# Antibody variants against a bacterial DUF3791 domain-containing protein

Target, a DUF3791 domain-containing protein (residues unprefixed): MDEKSQIIYMQTRLTRLAAERWKMSLPQVATLFEEKGVYHYIAKMWDLFHVEGDLAVLDDVKQYLDAKGATCG

Starting Fv (heavy chain H: and light chain L:, each numbered sequentially): VH: QVQLVQSGAEVKKPGASVKVSCKASGYTFTDRLIHWVRQAPGQGLEWMGRIAPGDGDTKYAPRLQDRVTMTRDTSTSTVYMELSSLRSEDTAVYYCARIRPGSMDYWGQGTTVTVSS VL: DVVMTQSPLSLPVTLGQPASISCKSSQSISESDEGSNFNWFQQRPGQSPRRLIYEISNRASGVPDRFSGSGSGTDFTLKISRVEAEDVGVYYCMQMRRSLFTFGQGTRLEIK

Predicted starting complex, target first:
């Protein structure tokens, strides 16, 4: 599986994981992630994120969102 | 609470090897990288490398790549750093650390390794 | 490899006076790395290092607001607006890129 596909899989998993853990609907998370550039951030940080666990990546995404002034979870 | 607890001080002769352990607790061991940093007496911090405990992936500082090996044991939540072909200039305090892009970092207490003839 | 160069290497300061430490990176920190990879660490005598500033200018938890960080590109600065006795120690800049770390050589802050 190429790296672009692996990044898409992580983006998808993090969307579902965020919805579950932050008590938001999938559309709400997807809109938030698109509006705040989270999907691009995941791709940009791939060299670090692919060697971490998904919950740890989600924590990094939450800190990114907090820095962007977003309220979640 | 996150803790990193390291093995005790070591005294070694030149040419020997040393293996320092770092036991992690308070978080999911396989989720985060563990870095090794050393500090010779009166000197600055030198990054040695890091290990991803989930799959065992490693990256080492080029200066040490020939002599350093990092491993982990997921059943004990422990990482190891082994430095071979020891020299007197390897005398240092060796730290394990969990450091991430954000604000939080956790350091072990340090392990003194003394290399003397 | 990135080289981080600090100046000064030794910084004697009178209590209550400001202090400033410079760090220059041999490679520009690109926007793709989001500047979030530049840090300052403090090491007090006999202690493990601790993070002071992350992502160029954000204070870590519990760090007094007299500490501030700034910079961009290759030039970064740590400032202490009013030095206190507890600030004695060695300060390191550090860049993280692709999970690799590079430390500066350190600046020893002492009270004169």
């Amino acid at each position: 599986m190429d790296e672009k596909s692996q990044i898409i899989y992580m983006q998808t998993r993090l969307t579902r994981l965020a919805a579950e853990r932050w008590k938001m609907s999938l559309p709400q998370v997807a809109t938030l992630f698109e509006e705040k550039g989270v999907y691009h951030y995941i791709a940009k940080m791939w060299d670090l994120f692919h060697v971490e666990g998904d919950l740890a990546v989600l924590d990094d995404v939450k800190q990114y969102l907090d820095a962007k002034g977003a309220t979640c979870g | 609470q996150v803790q990193l607890v390291q093995s005790g001080a070591e005294v070694k002769k030149p040419g020997a090897s040393v293996k320092v352990s770092c036991k992690a607790s308070g978080y999911t061991f396989t989720d985060r990288l563990i870095h090794w940093v050393r500090q010779a007496p009166g000197q600055g911090l030198e990054w040695m490398g890091r290990i991803a405990p989930g799959d065992g992936d490693t990256k080492y500082a080029p200066r040490l790549q020939d002599r350093v090996t990092m491993t982990r044991d997921t059943s004990t939540s422990t990482v190891y750093m082994e430095l071979s072909s020891l020299r007197s200039e390897d005398t240092a305090v060796y730290y394990c650390a969990r450091i991430r892009p954000g604000s939080m970092d956790y350091w072990g207490q340090g392990t003194t390794v003394t290399v003397s003839s | 490899d990135v080289v981080m160069t600090q100046s000064p290497l030794s910084l004697p300061v009178t209590l209550g006076q400001p202090a400033s430490i410079s760090c220059k990176s041999s490679q520009s920190i690109s926007e793709s790395d989001e500047g979030s990879n530049f840090n300052w660490f403090q090491q007090r005598p006999g202690q493990s290092p601790r993070r002071l500033i992350y992502e160029i200018s954000n204070r870590a938890s519990g760090v007094p607001d007299r500490f501030s960080g700034s910079g961009s590109g290759t030039d970064f600065t740590l400032k202490i607006s009013r030095v206190e006795a507890e600030d004695v120690g060695v300060y390191y800049c550090m860049q993280m890129r692709r999970s690799l770390f590079t430390f500066g050589q350190g600046t020893r802050l002492e009270i004169k």

Every structure and effect on binding described here comes from computation, not from experiment.

## 1. H:Leu33

H:Leu33, in CDR-H1, rests against the target's Leu48 and Val51. What follows from changing H:leucine 33 to histidine?

The variant underperforms in silico, so the starting design remains the parent, the design that receives the next edit. No reliable pose emerges, but a polar ring probably suits these hydrophobic neighbours poorly.

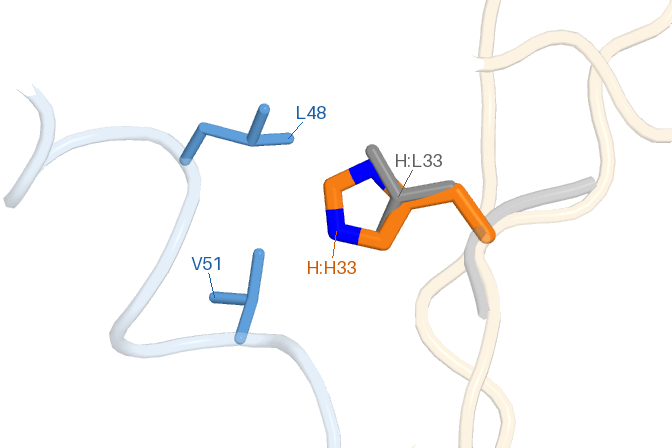
H:leucine 33 to histidine, overlaid on the parent's pose, with the old side chain gray, the new one orange and target Leu48 and Val51 blue. Dashes in these pictures mark polar contacts in a single prediction; the text goes by what most predictions agree on, which may be fewer bonds.

## 2. L:Glu34

In CDR-L1, L:Glu34 lies against Tyr41 and Lys44. How does L:glutamate 34 to leucine fare?

The edit is predicted to be damaging and is dropped. The complex cannot be modelled confidently, though removing a negative charge near Lys44 may be the cost.

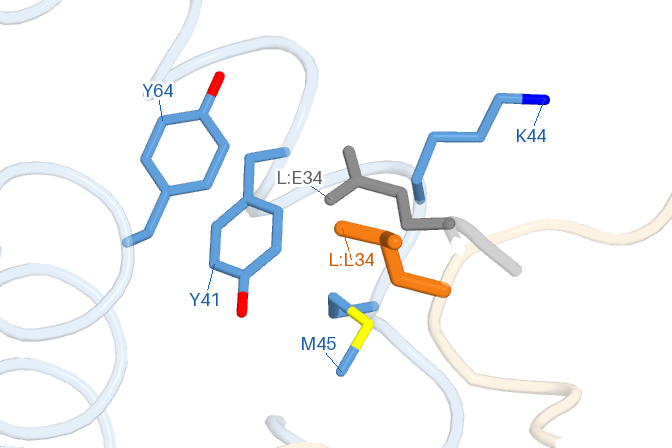
L:glutamate 34 to leucine, with target Tyr41, Lys44, Met45 and Tyr64.

## 3. L:Met96

L:Met96, in CDR-L3, makes no consistent contact with the target. What does L:methionine 96 to arginine do?

This variant far outperforms the parent in silico and replaces it. L:Arg96 forms a salt bridge with Asp47 and lies against Met45 and Leu48. Elsewhere, H:Leu33 gains packing and a backbone hydrogen bond with Glu52, H:Arg100 gains a salt bridge to Asp59, and L:Arg98 loses its packing against Asp47. Arginine likely fits because its long stem covers hydrophobic surface while its tip reaches the acid.

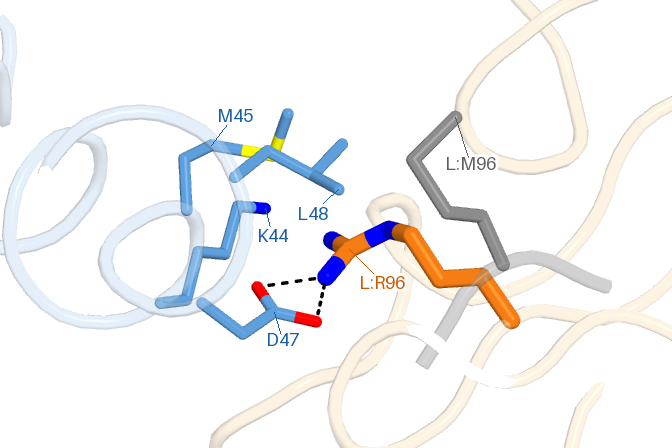
L:methionine 96 to arginine, with the old binder overlaid on the new pose beside target Lys44, Met45, Asp47 and Leu48.

## 4. H:Arg50

H:Arg50, in CDR-H2, only grazes Asp47 and Val51. What is the effect of H:arginine 50 to aspartate?

It is predicted to be severely damaging, and the parent stays. No dependable pose results. Reversing the charge plausibly sets up repulsion with Asp47.

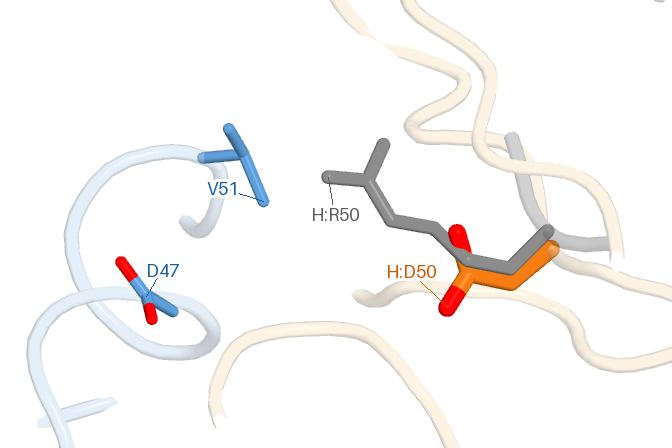
H:arginine 50 to aspartate, with target Asp47 and Val51.

## 5. H:Arg50

At the same light contact with Asp47 and Val51, how does H:arginine 50 to lysine compare?

Lysine underperforms in silico and is not kept. It touches Leu48, while L:Glu55 gains a salt bridge to Lys44 and L:Ser99 hydrogen-bonds to Asp47. However, the salt bridges from H:Arg32 to Glu52 and H:Arg100 to Asp59 disappear, as does the contact of H:Asp57 with Val51. Arginine's shape seems to matter alongside its charge.

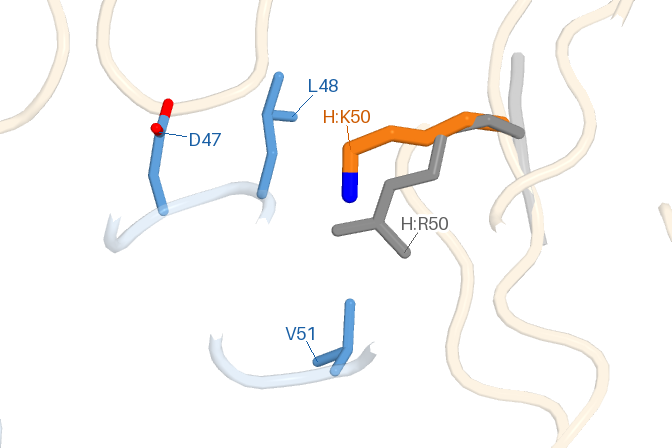
H:arginine 50 to lysine, with target Asp47, Leu48 and Val51.

## 6. H:Asp31

H:Asp31, in CDR-H1, touches Gly53 and Ala56, and its backbone hydrogen-bonds to that of Gly53. What comes of H:aspartate 31 to threonine?

The edit is predicted to be damaging and is set aside. Threonine keeps the Gly53 interactions but leaves Ala56, and H:Arg100 loses its bridge to Asp59. The branched side chain may shift how the loop sits.

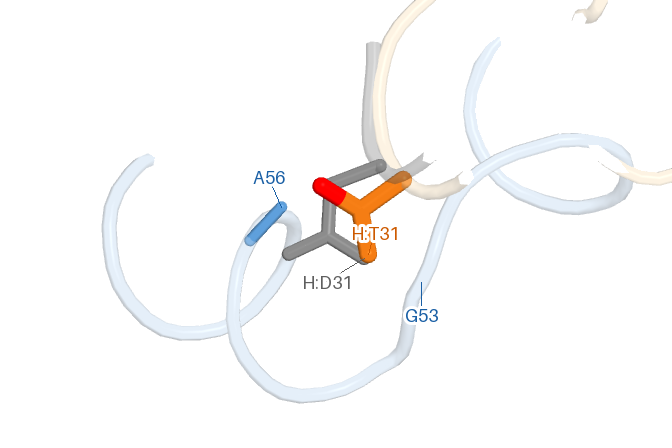
H:aspartate 31 to threonine, with target Gly53 and Ala56.

## 7. L:Arg96

L:Arg96 pairs with Asp47 and contacts Met45 and Leu48. What happens with L:arginine 96 to tyrosine?

In silico the variant underperforms by a wide margin, so arginine stays. Its placement is uncertain, but a rigid, neutral ring cannot supply the salt bridge, which probably contributes.

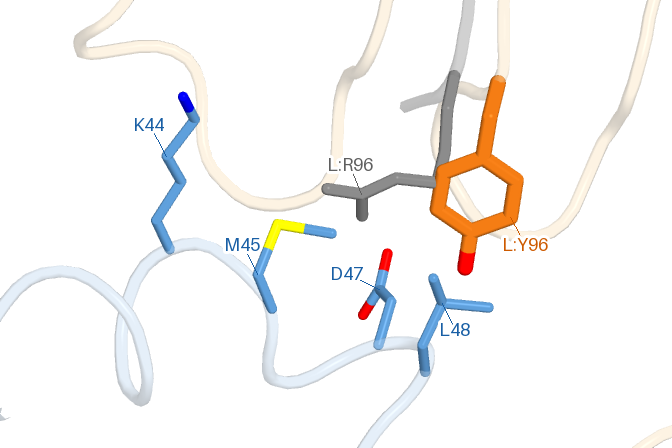
L:arginine 96 to tyrosine, with target Lys44, Met45, Asp47 and Leu48.

## 8. L:Ser36

L:Ser36, in CDR-L1, just brushes Lys44. How does L:serine 36 to arginine turn out?

The edit is predicted to be highly damaging and is discarded. No convincing pose is found. A long, positive side chain could both crowd and repel Lys44.

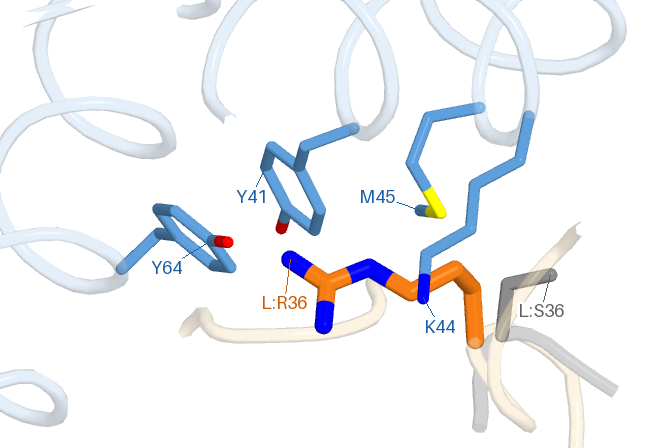
L:serine 36 to arginine, overlaid on the parent's pose beside target Tyr41, Lys44, Met45 and Tyr64.

## 9. L:Arg96

Where L:Arg96 meets Met45, Asp47 and Leu48, what does L:arginine 96 to serine bring?

Serine greatly underperforms in silico, leaving the parent in place. The binding mode is unresolved, but this small, neutral residue presumably replaces neither the charge pairing nor the packing.

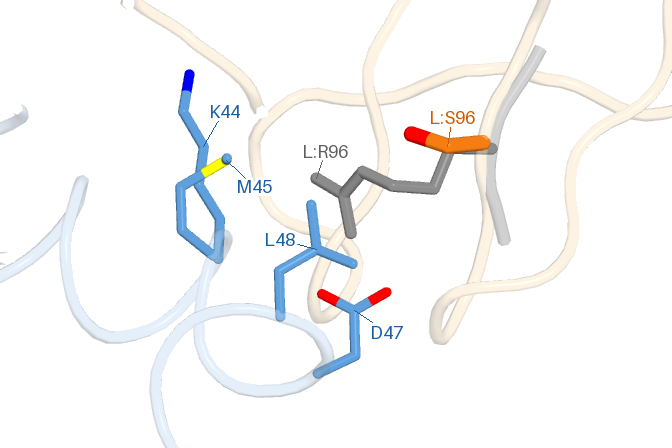
L:arginine 96 to serine, overlaid on the parent's pose beside target Lys44, Met45, Asp47 and Leu48.

## 10. H:Leu33

H:Leu33 now contacts Leu48, Val51 and Glu52, with a backbone hydrogen bond to the last. What about H:leucine 33 to tyrosine?

This edit is predicted to be very damaging and is not retained. No trustworthy pose is available, but together with histidine, it suggests that the site has little room for a ring.

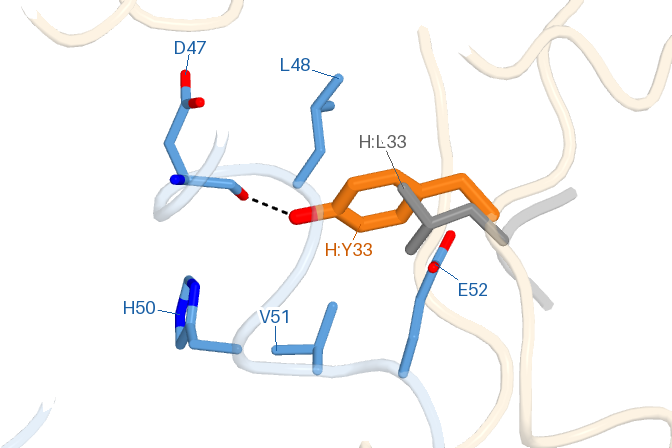
H:leucine 33 to tyrosine, with target Asp47, Leu48, His50, Val51 and Glu52.

## 11. H:Ala52

H:Ala52, in CDR-H2, sits against Val51. How does the design respond to H:alanine 52 to valine?

It underperforms sharply in silico, and alanine stays. The variant cannot be placed with confidence. The fit against Val51 may be too close for extra methyl groups.

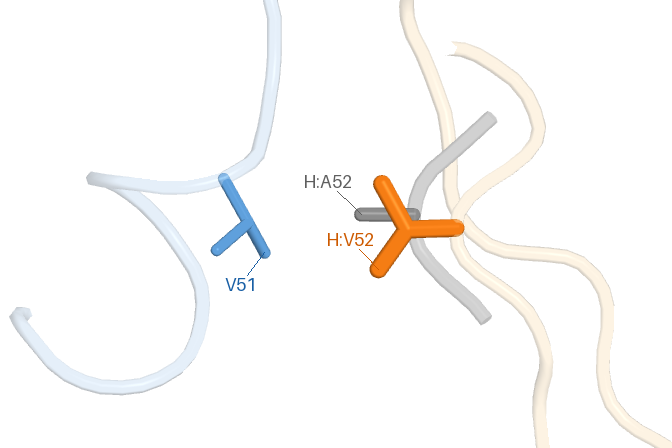
H:alanine 52 to valine, with target Val51.

## 12. L:Arg96

L:Arg96 touches hydrophobic Met45 and Leu48 as well as acidic Asp47. What results from L:arginine 96 to isoleucine?

Isoleucine is predicted to be strongly damaging and is rejected. As with tyrosine and serine, no clear pose emerges. Hydrophobicity alone apparently cannot replace arginine's reach and charge.

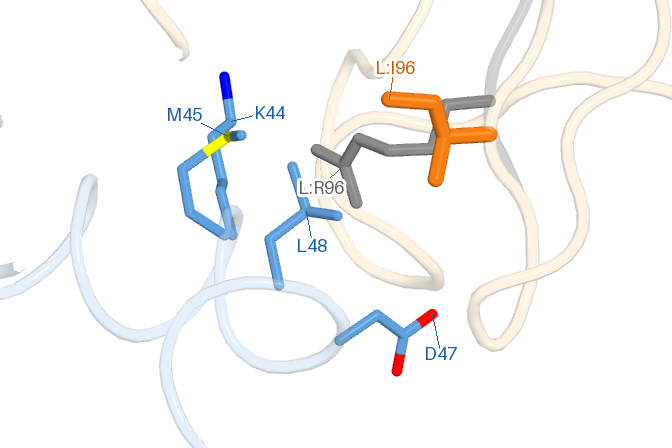
L:arginine 96 to isoleucine, with target Lys44, Met45, Asp47 and Leu48.

## 13. H:Pro101

In the parent, H:Pro101 of CDR-H3 leans on Met45. What does H:proline 101 to leucine do?

The edit is predicted to be highly advantageous, and this variant becomes the parent. H:Leu101 contacts Asp60 and Gln63 and makes a backbone hydrogen bond to Asp60, while H:Ile99 gains contact with Leu48. The salt bridges from H:Arg32 to Glu52 and H:Arg100 to Asp60 are lost, and L:Arg96 leaves Met45. Unlike proline, leucine has a backbone NH to donate, which with the new packing may outweigh those losses.

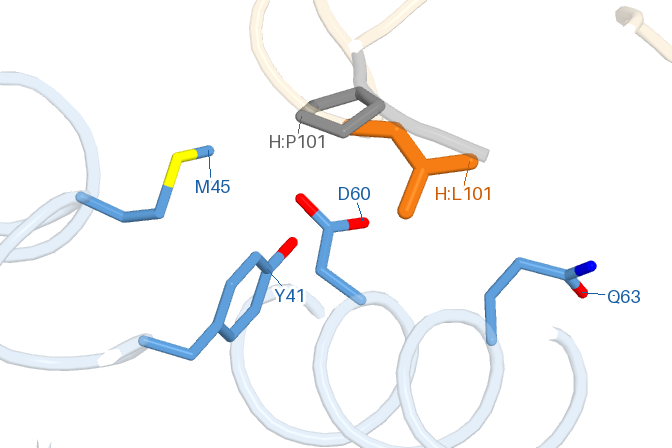
H:proline 101 to leucine, with target Tyr41, Met45, Asp60 and Gln63.

## 14. H:Ile99

H:Ile99, also in CDR-H3, now rests on Leu48. How does H:isoleucine 99 to threonine fare?

Threonine outperforms isoleucine in silico and is carried forward. It only skims Leu48 and Glu52, and H:Arg32 loses its hydrogen bond to the Ala56 backbone. These contacts do not explain the gain.

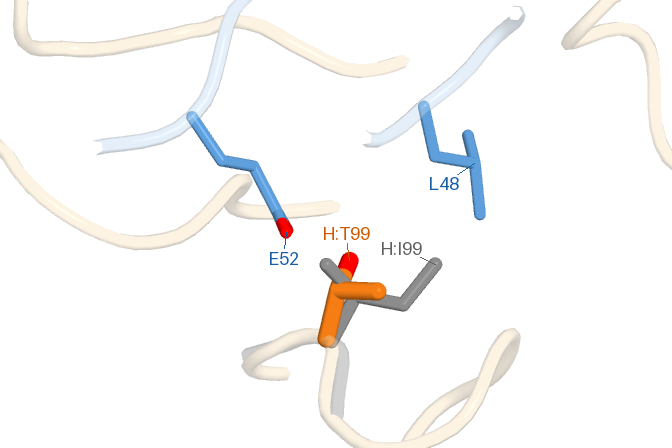
H:isoleucine 99 to threonine, with target Leu48 and Glu52.

## 15. L:Asn58

L:Asn58, in CDR-L2, has no lasting contact with the target. What follows from L:asparagine 58 to glutamate?

The edit is predicted to be tolerated, with no clear gain, so the parent stands. Glutamate scarcely reaches Ala67 and is probably too peripheral to matter.

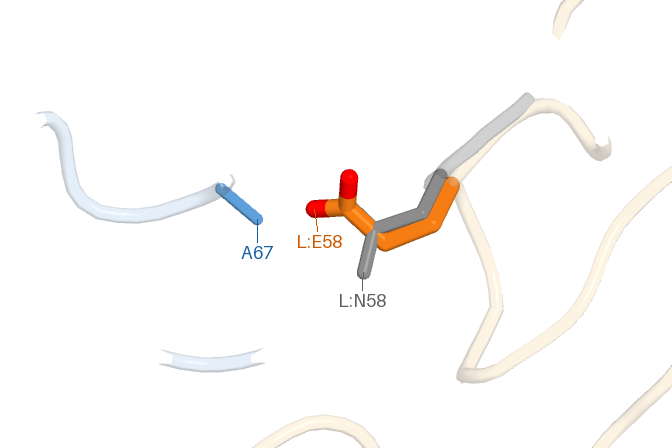
L:asparagine 58 to glutamate, with target Ala67.

## 16. H:Leu33

In the current parent, H:Leu33 lies against Leu48, Val51 and Glu52. What is the effect of H:leucine 33 to valine?

The variant roughly matches the parent in silico and is not adopted. Valine loses Leu48 and Val51 but still touches Glu52 and adds a backbone hydrogen bond to it, perhaps an even trade.

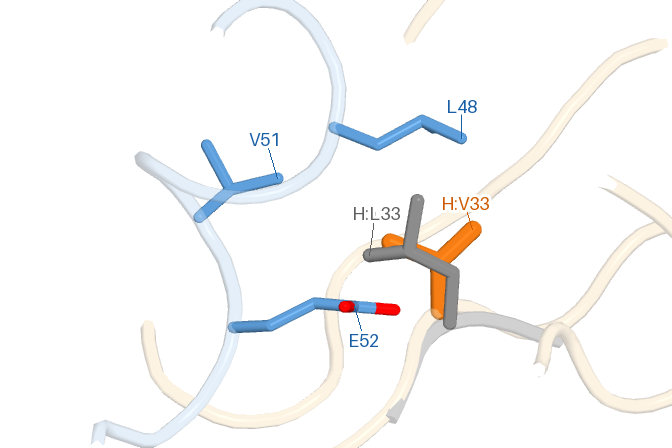
H:leucine 33 to valine, with target Leu48, Val51 and Glu52.

## 17. H:Leu33

Starting from the same contacts with Leu48, Val51 and Glu52, how does H:leucine 33 to isoleucine compare?

Isoleucine is predicted to be tolerated, about level with leucine, which stays. It preserves the packing and adds a backbone hydrogen bond to Glu52. The site appears to accept several aliphatic shapes.

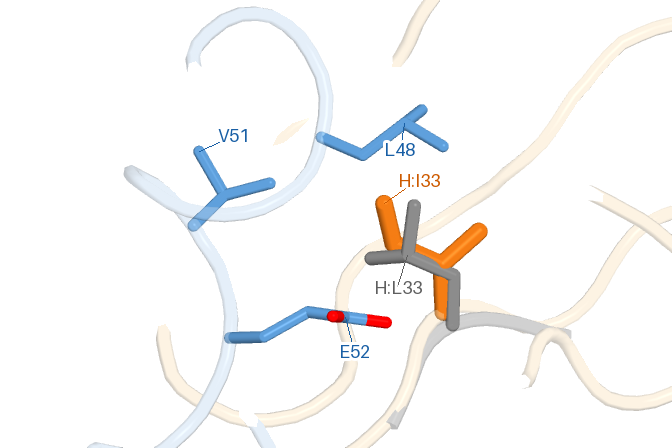
H:leucine 33 to isoleucine, with target Leu48, Val51 and Glu52.

## What the target wants

The best design is variant 14, which combines L:methionine 96 to arginine, H:proline 101 to leucine and H:isoleucine 99 to threonine. It far outperforms the start in silico, and its interface is modelled with confidence.

Its sequence: VH: QVQLVQSGAEVKKPGASVKVSCKASGYTFTDRLIHWVRQAPGQGLEWMGRIAPGDGDTKYAPRLQDRVTMTRDTSTSTVYMELSSLRSEDTAVYYCARTRLGSMDYWGQGTTVTVSS VL: DVVMTQSPLSLPVTLGQPASISCKSSQSISESDEGSNFNWFQQRPGQSPRRLIYEISNRASGVPDRFSGSGSGTDFTLKISRVEAEDVGVYYCMQRRRSLFTFGQGTRLEIK

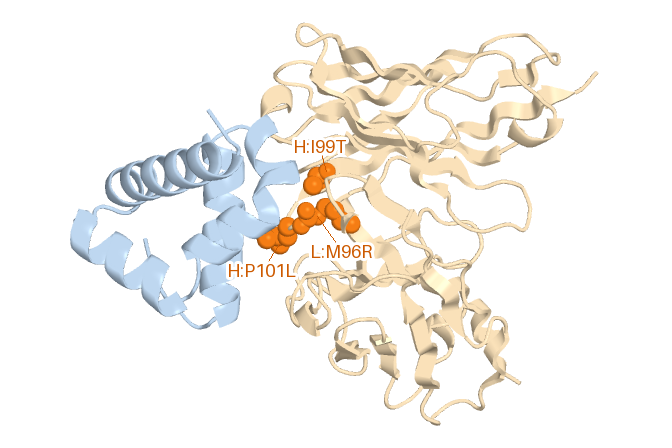
The final complex, with the target pale blue, the binder pale orange and side chains that differ from the start as orange spheres.

The predictions favor arginines facing the acids on the target's helices: L:Arg96 at Asp47, H:Arg32 at Asp59 and Asp60, and H:Arg100 at Asp59. Of these, only L:Arg96 is tested directly, and every alternative tried does far worse.

Around Leu48 and Val51, they favor a close hydrophobic fit, with leucine, isoleucine or valine at H:33 and a small alanine at H:52. L:Phe101 and H:Asp57 also touch this patch. In CDR-H3, they favor leucine at H:101, against Asp60 and Gln63, and threonine at H:99. Backbone hydrogen bonds from H:Asp31 to Gly53, H:Leu101 to Asp60, and L:Arg98 and L:Ser99 to Asp47 complete the modelled interface.

The predictions disfavor rings at H:33, added bulk at H:52, threonine at H:31, and, near Lys44, leucine at L:34 or arginine at L:36. They also favor keeping H:Arg50, where even lysine underperforms although the arginine hardly meets the target.